Mutating a nanobody against an ArsR-type helix-turn-helix protein

The target was an HTH arsR-type domain-containing protein from unclassified Bdellovibrionales, and the binder was a 112-residue nanobody. All structures and binding outcomes here were computed, not measured.

Target sequence: MVTNKNKYNCCSESSSDDIAAVRAADAELATLAKALGHPVRVHILRVLSQKQSCICGEIVEHVDGLAQSTVSQHLKILKEAGLIRGEIEGTSVCYCINLNGLKRLRVLISNV

Starting design: EVQLVESGGGLVQAGGSLRLSCVASGISVEDTILAWYRQPPGNERDWVATIGKYATAYADSVKGRFTVSRDNAKNTLYLQMNSLEPEDTATYYCWDLINKIWGQGTLVTVSS

This is the structural model for those sequences.
Amino acid sequence: MVTNKNKYNCCSESSSDDIAAVRAADAELATLAKALGHPVRVHILRVLSQKQSCICGEIVEHVDGLAQSTVSQHLKILKEAGLIRGEIEGTSVCYCINLNGLKRLRVLISNV
Amino acid sequence: EVQLVESGGGLVQAGGSLRLSCVASGISVEDTILAWYRQPPGNERDWVATIGKYATAYADSVKGRFTVSRDNAKNTLYLQMNSLEPEDTATYYCWDLINKIWGQGTLVTVSS
């Protein structure tokens, strides 16, 4: 009997170091996935991706039916996860897509 | 283009300490997941530690002795190695998990 033993198959034995090595990457993926786990936040990312530039002060116009404070909470979640960037400009905050954050998400998901 | 350059290796007595650096260019160290690996003479590369935005993890053989950290202002990843043993003798490599880029390595020799 010839078996193709692939150490990355479900039945492969792994050392504790192998499992621990992915733990930091799992935490990052889980945080990014949690940040996406709301339809409003997915929509905000879509809007920012389409703009090719930053949006200052008026994201609520693109997310109908929500109060500004609710939209601001969603933006904070996305910013803390690293999916968007924010800068203060006067009394307004400008938000931009974070392409590196999107790349991290794509790479981490593809490795699961 | 992402590049990683390690430094700080050298000869050290058993029980001593050494700090390795990995300077990144082409990406911010906070925008990726970085790891240290080591290759003992005549052996395969072994995982040492991983640092992401939200978590760190260490190989069992180095827990309590090694500490990974980063300095975002200098765009540098560090490995602080304490209580060094001859078995820690290896070439140490910095690895970017997201961009799949290795540094060129820095040699650490721990003498008895």
């Amino acid at each position: 009997m010839v078996t193709n033993k692939n150490k990355y198959n479900c039945c492969s034995e792994s050392s504790s170091d192998d499992i621990a090595a992915v733990r930091a990457a799992d935490a990052e993926l889980a945080t990014l996935a949690k940040a996406l786990g709301h339809p409003v936040r997915v929509h905000i990312l879509r809007v920012l991706s389409q703009k090719q530039s930053c949006i200052c002060g008026e994201i609520v116009e693109h997310v109908d039916g929500l109060a500004q404070s609710t939209v601001s909470q969603h933006l904070k979640i996305l910013k803390e996860a690293g999916l968007i960037r924010g800068e203060i400009e006067g009394t307004s905050v400008c938000y931009c897509i974070n392409l590196n954050g999107l790349k991290r998400l794509r790479v981490l998901i593809s490795n699961v | 283009e992402v590049q990683l350059v390690e430094s700080g290796g050298g000869l050290v007595q058993a029980g001593g300490s050494l700090r390795l650096s990995c300077v990144a260019s082409g990406i911010s160290v906070e925008d990726t997941i970085l790891a240290w690996y080591r290759q003992p003479p005549g052996n395969e590369r072994d995982w040492v530690a991983t640092i992401g935005k939200y978590a760190t993890a260490y190989a069992d053989s180095v827990k309590g002795r090694f500490t990974v950290s980063r300095d975002n202002a200098k765009n540098t990843l560090y490995l602080q190695m304490n209580s060094l043993e001859p078995e820690d003798t290896a070439t140490y490599y910095c690895w970017d998990l997201i961009n799949k880029i290795w540094g060129q390595g820095t040699l650490v020799t721990v003498s008895s």

Residues are numbered sequentially along each chain, not by an antibody scheme, and mutated positions always belong to the binder.

The starting design lay across a largely helical surface. Its framework W47 rested on target D17, A20 and A21, while framework D60 sat near the like-charged target D17. In CDR1, D31 formed a salt bridge with target R104, and I33 touched target A25, E28 and L108. In CDR2, T50 and A55 met target A24, K53 and Y54 hydrogen-bonded to the backbone of target E80, and Y54 also leaned on target E28 and T31. In CDR3, I98 lay against target K103, R104, V107 and L108, and N99 hydrogen-bonded to target K103. This design was the first running best.

1. With A to W at position 55 and A to Y at position 59, predicted binding went down sharply. In CDR2, A55 had rested on target A24 and A59 had grazed target D17. The design could not be placed reliably, so its contacts were unknown. Two large rings may have been too much for spaces that held methyl groups.

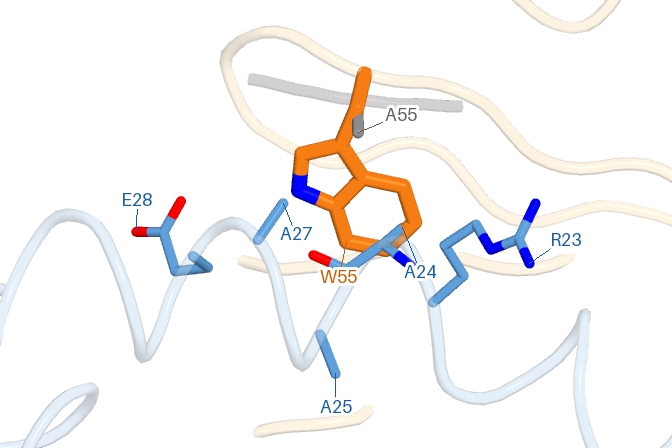
A to W at position 55, overlaid on the earlier pose near target A24 and E28, with the old side chain gray, the new one orange and target residues blue. Only one of the repeated predictions is pictured each time, with dashes for its possible hydrogen bonds; the text goes by what most predictions agree on, which may be fewer bonds.

2. The affinity prediction for A to R at position 57 and L to V at position 97 was a steep decline from the running best. A57 in CDR2 had brushed target A20, and L97 in CDR3 had just reached target A25, V107, L108 and N111. No dependable pose emerged. Either the long, charged arginine or the shorter valine could have suited these mostly nonpolar neighbors poorly.

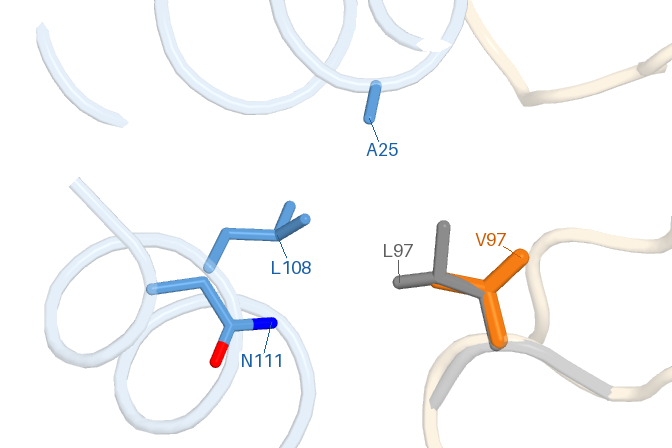
L to V at position 97, overlaid on the earlier pose beside target A25, L108 and N111.

3. Modelling placed I to V at position 98 with K to R at position 100 far below the running best. Both CDR3 mutations were conservative, yet the binder's placement became uncertain. Valine removed a carbon from a side chain that had covered target K103, R104, V107 and L108, while K100 had only skimmed target N111. The contacts did not explain so large a drop.

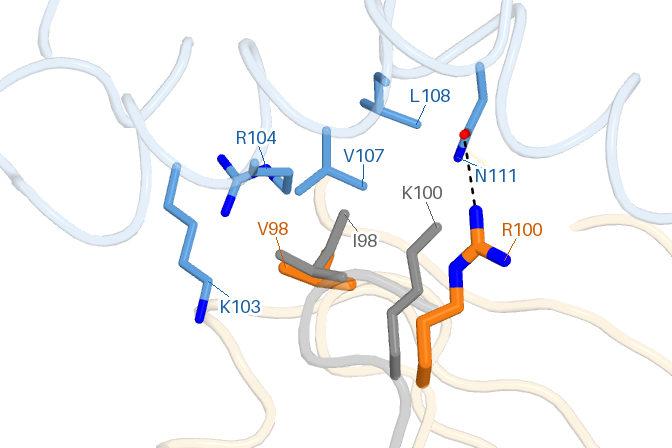
I to V at position 98 and K to R at position 100, with target K103, R104, V107 and N111.

4. A design with I to Y at position 33, K to Y at position 53 and N to W at position 99 was predicted to bind much more weakly than the running best. Aromatic rings replaced the contact of I33 with target A25, E28 and L108 and the hydrogen-bonding side chains of K53 and N99. Crowding was plausible, but there was no trustworthy pose to check.

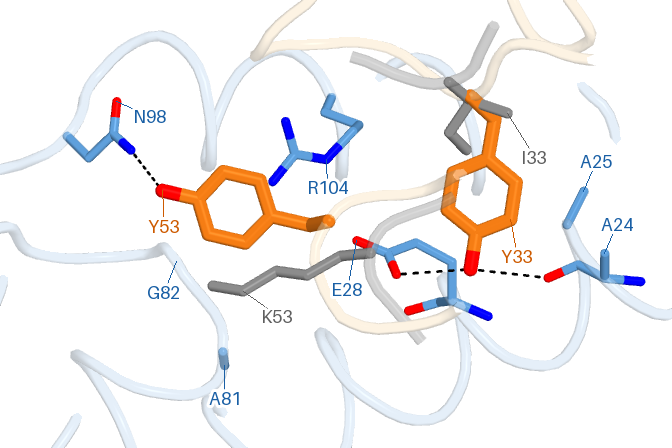
K to Y at position 53 and I to Y at position 33, near target A25, E28 and R104.

5. With Y to L at position 54, A to D at position 55 and L to D at position 97, expected binding fell a long way. The design lost the ring lying on target E28 and T31, and had no clear pose. Its new carboxylates may also have been costly, one near the acidic target E28 and the other by the hydrophobic target V107 and L108.

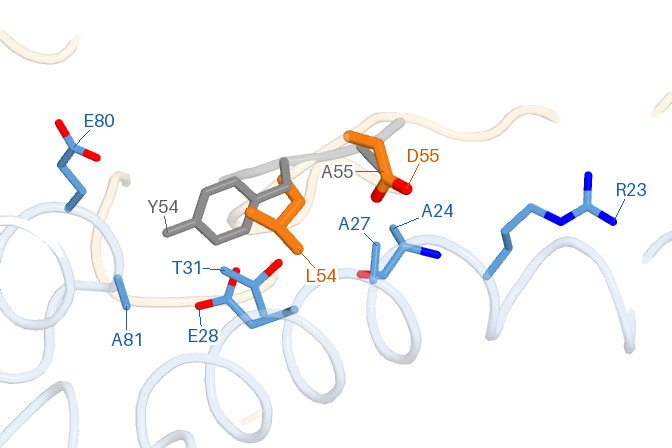
Y to L at position 54 and A to D at position 55, overlaid on the earlier pose near target A24, E28 and T31.

6. For T to F at position 50 and K to L at position 53, the affinity prediction was an improvement on the running best. T50 had touched only target A24, whereas F50 spread over target A24, A25 and E28; alanines leave a helix face open to a flat ring. L53 gave up the bond to target E80, lay against target R104 and made a backbone hydrogen bond to target E28. The pose shifted: binder Y54 gained bonds to target E28 and A81, and binder D31 lost its salt bridge but bonded to target N98. Binder I33 and I98 slipped off target A25 and L108, respectively. Both mutations were carried forward.

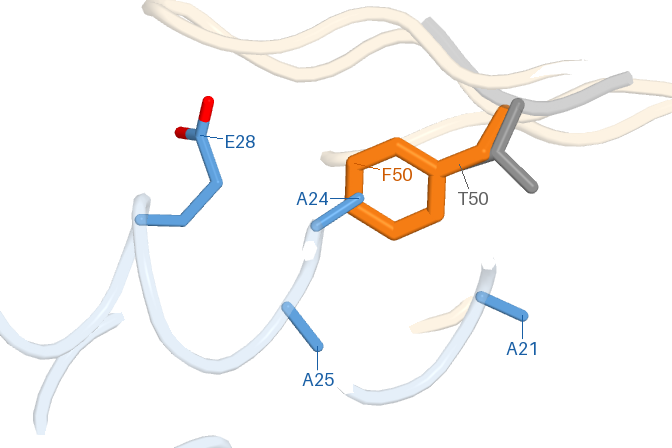
T to F at position 50, with target A21, A24, A25 and E28.

7. Modelling put L to F at position 53 with Y to T at position 54 well below the running best, by a large margin. L53 had leaned on target R104, and Y54 had covered target E28, T31 and A81. No reliable pose remained. Moving the ring one position along may have crowded one site while emptying the other.

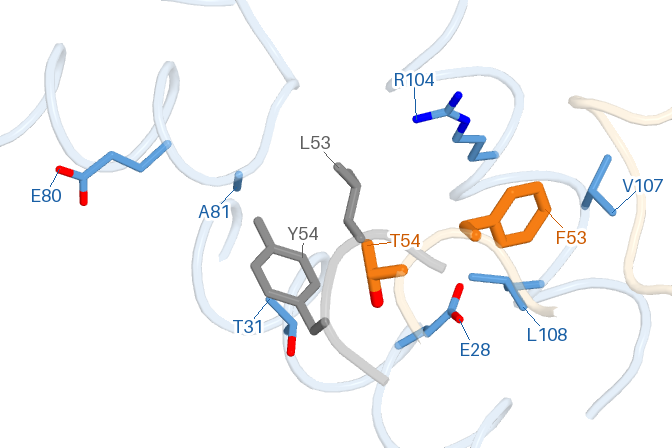
Y to T at position 54 and L to F at position 53, near target E28, T31, A81 and R104.

8. The design with T to D at position 32 and Y to F at position 54 was predicted to bind more strongly than the running best. F54 lost the hydrogen bonds to the backbone of target E80 and A81 but still covered target E28, T31 and A81, suggesting that the ring mattered more than its hydroxyl. D32, like the threonine, only grazed target R104, though it added negative charge nearby, and binder D31 regained its salt bridge there. Both mutations were kept, with neither tested alone.

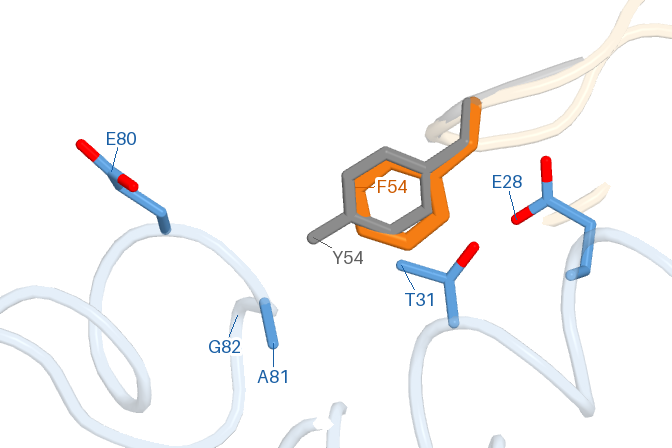
Y to F at position 54, with target E28, T31, E80 and A81.

9. With D to S at position 31 and F to S at position 54, predicted binding dropped steeply. S31 hydrogen-bonded to target N98 but could not form the salt bridge with target R104. S54 made hydrogen bonds to target E28 and T31 but no longer packed against target E28 or A81, and the pose moved. The new polar contacts apparently did not make up for the lost charge and ring.

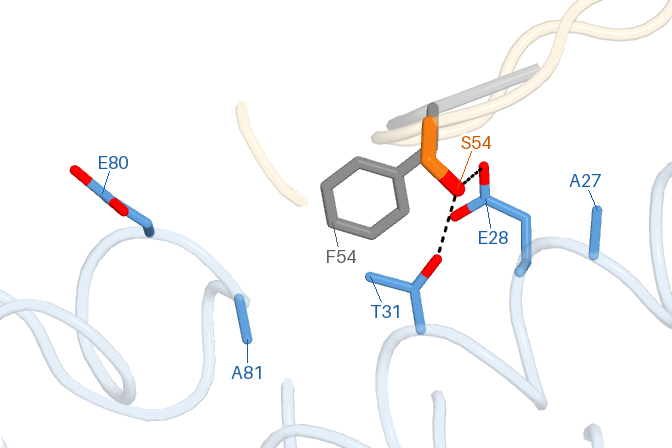
F to S at position 54, with target E28, T31 and A81.

10. The affinity expected for L to M at position 53 and F to L at position 54 was a large decline from the running best. M53 reached target A81 and G82 as well as R104, and binder D31 gained a salt bridge with target R85. However, L54 packed only against target T31, and binder A55 left target A24. Hydrophobicity alone seemed a poor substitute for a broad ring.

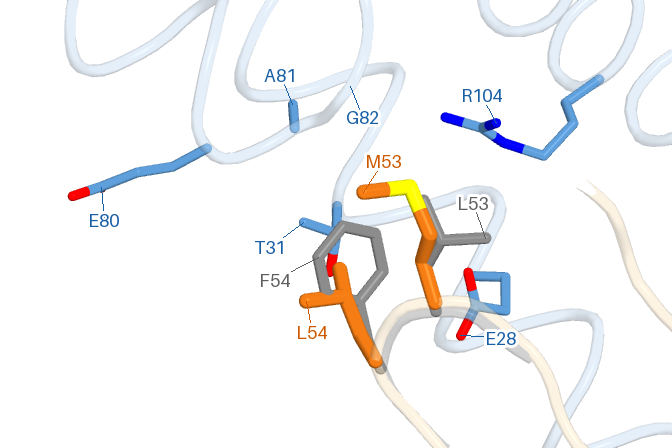
L to M at position 53 and F to L at position 54, with target T31, A81, G82 and R104.

11. The model placed D to L at position 31 with L to F at position 97 far below the running best. L31 kept the backbone bond to target R104 but lost the salt bridge and the contact with target N100, and the pose shifted. F97 merely brushed target V107 and N111, so it probably offered little in return for the missing charge.

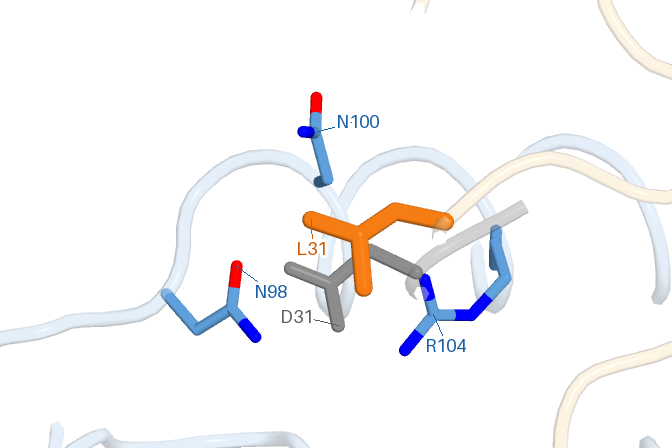
D to L at position 31, with target N98, N100 and R104.

12. A design with E to D at position 30, A to S at position 55 and L to Y at position 97 was computed to bind more strongly than the running best. Position 30, in CDR1, had no lasting contact before or after. S55 kept alanine's contacts, and its small hydroxyl allowed new hydrogen bonds to target E28 and the backbone of target A24. Y97 turned a glancing contact into packing against target A25, V107 and L108, and hydrogen-bonded to target N111, which a phenylalanine side chain could not do. Binder D31 also bonded to target N100. Positions 55 and 97 were the likely contributors, and all three mutations were carried forward.

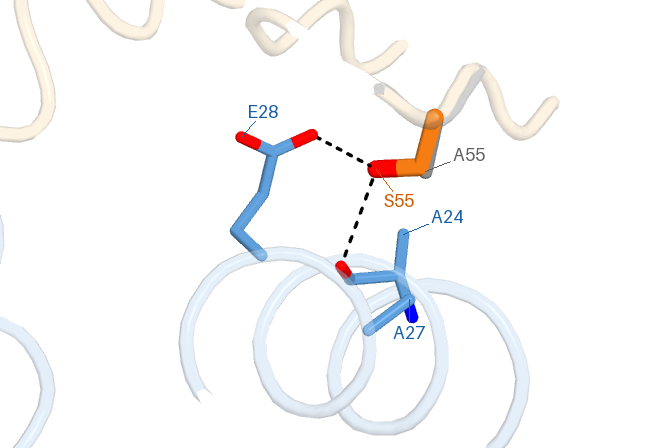
A to S at position 55, with target A24, A27 and E28.

13. With L to S at position 53, Y to H at position 58 and I to T at position 98, modelled binding went down greatly. S53 no longer lay against target R104, T98 lost target V107, and H58 in CDR2 lost a faint touch on target A20. Binder D31 and S55 each lost a contact too. Smaller, more polar side chains presumably left nonpolar surface uncovered.

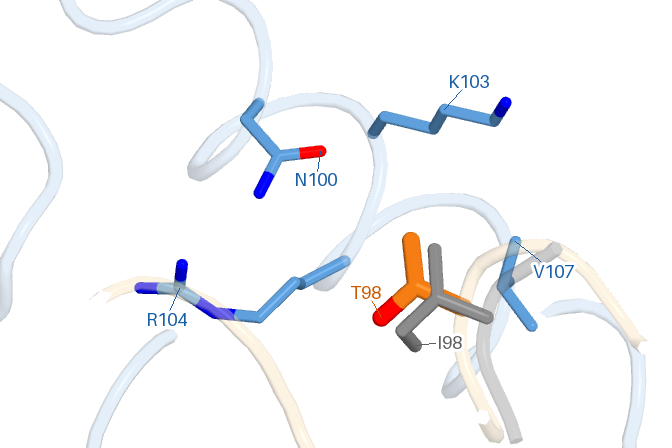
I to T at position 98, with target K103, R104 and V107.

14. For D to E at position 31, D to E at position 32 and N to K at position 99, predicted affinity declined from the running best. The longer E31 kept the salt bridge with target R104 but lost target R85 and N100, and E32 made no stable contact. K99 replaced a hydrogen bond to target K103 with a probably repulsive pairing of positive charges. Binder Y97 also came off target V107.

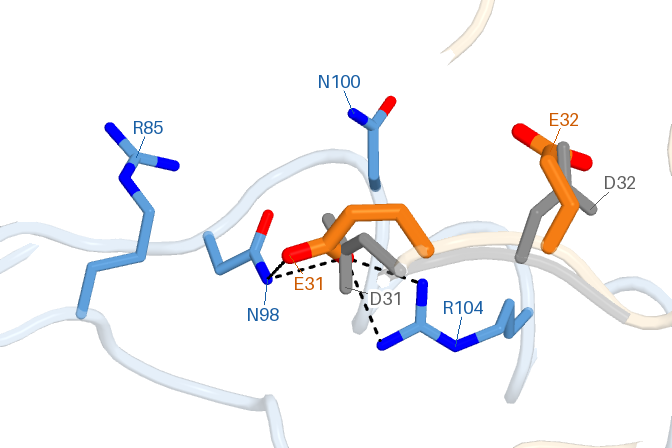
D to E at positions 31 and 32, with target R85, N98, N100 and R104.

15. Modelling put F to T at position 50, L to R at position 53 and S to A at position 55 far beneath the running best. T50 touched only target A24, and A55 kept just its backbone bond to target E28. R53 reached target G82 and the backbone of target K79, but brought positive charge close to target R104. Thinner packing, lost bonds and repulsion could all have contributed.

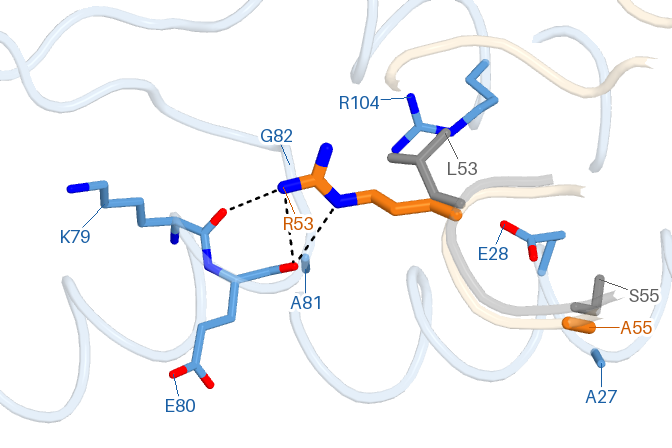
L to R at position 53 and S to A at position 55, with target E28, K79, G82 and R104.

16. The design with G to Y at position 52 and Y to D at position 97 was expected to bind far more weakly than the running best. No convincing pose was found. G52 in CDR2 had sat at the edge of target E28, perhaps with no room for a ring, while aspartate put a charge where tyrosine had covered target A25, V107 and L108.

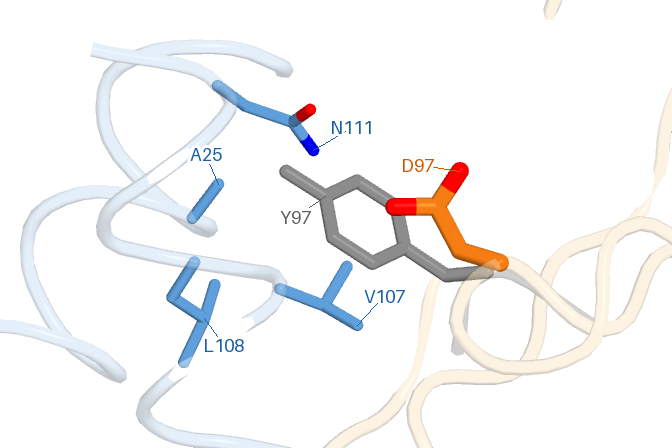
Y to D at position 97, overlaid on the earlier pose beside target A25, V107, L108 and N111.

17. With F to I at position 50 and S to D at position 55, predicted binding fell sharply. I50 only skimmed target A21 and A24, and D55 retained just the backbone bond to target E28, whose carboxylate may have repelled it. The pose shifted, and binder Y97 lost target V107.

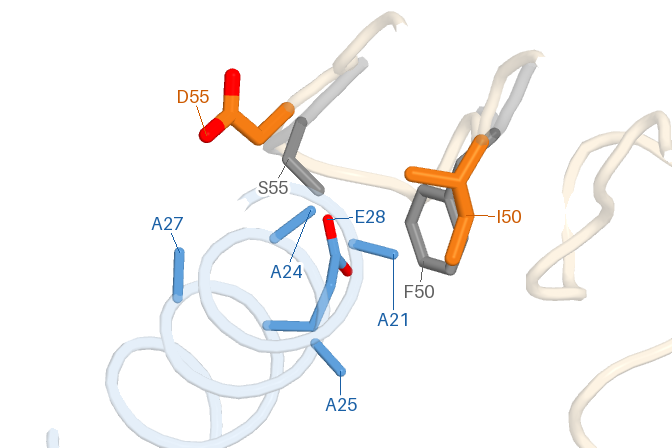
S to D at position 55 and F to I at position 50, with target A21, A24, A25 and E28.

Design 12 was the best overall, with a confidently modelled interface and far better predicted binding than the start. It combined the mutations of designs 6, 8 and 12: D30, D32, F50, L53, F54, S55 and Y97.

Final design: EVQLVESGGGLVQAGGSLRLSCVASGISVDDDILAWYRQPPGNERDWVAFIGLFSTAYADSVKGRFTVSRDNAKNTLYLQMNSLEPEDTATYYCWDYINKIWGQGTLVTVSS

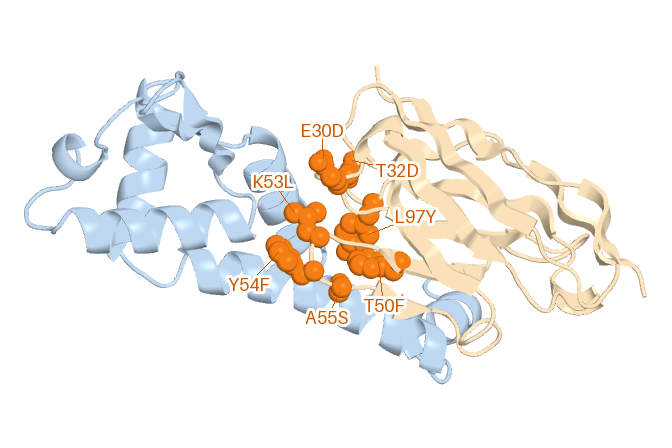
The whole final complex, with the target pale blue, the binder pale orange and side chains that differ from the start as orange spheres.

Since mutations were always tested in groups, preferences at single positions are inferences. The predictions favored aromatic rings at three binder positions: F50 over target A24, A25 and E28, F54 over target E28, T31 and A81, and Y97 over target A25, V107 and L108, with its hydroxyl available to target N111. They favored a small hydrogen-bonding serine at position 55, and a short acidic side chain at position 31 between target R85 and R104. Binder I33, L53 and I98 supplied aliphatic packing around target R104, W47 covered target D17, A20 and A21, and neutral N99 bonded to target K103.

The predictions went against designs that removed those rings or the charge at position 31, shortened position 98, or put rings at positions 33, 52, 53 or 55. They also disfavored acids at positions 55 and 97, and new positive charges beside target K103 and R104.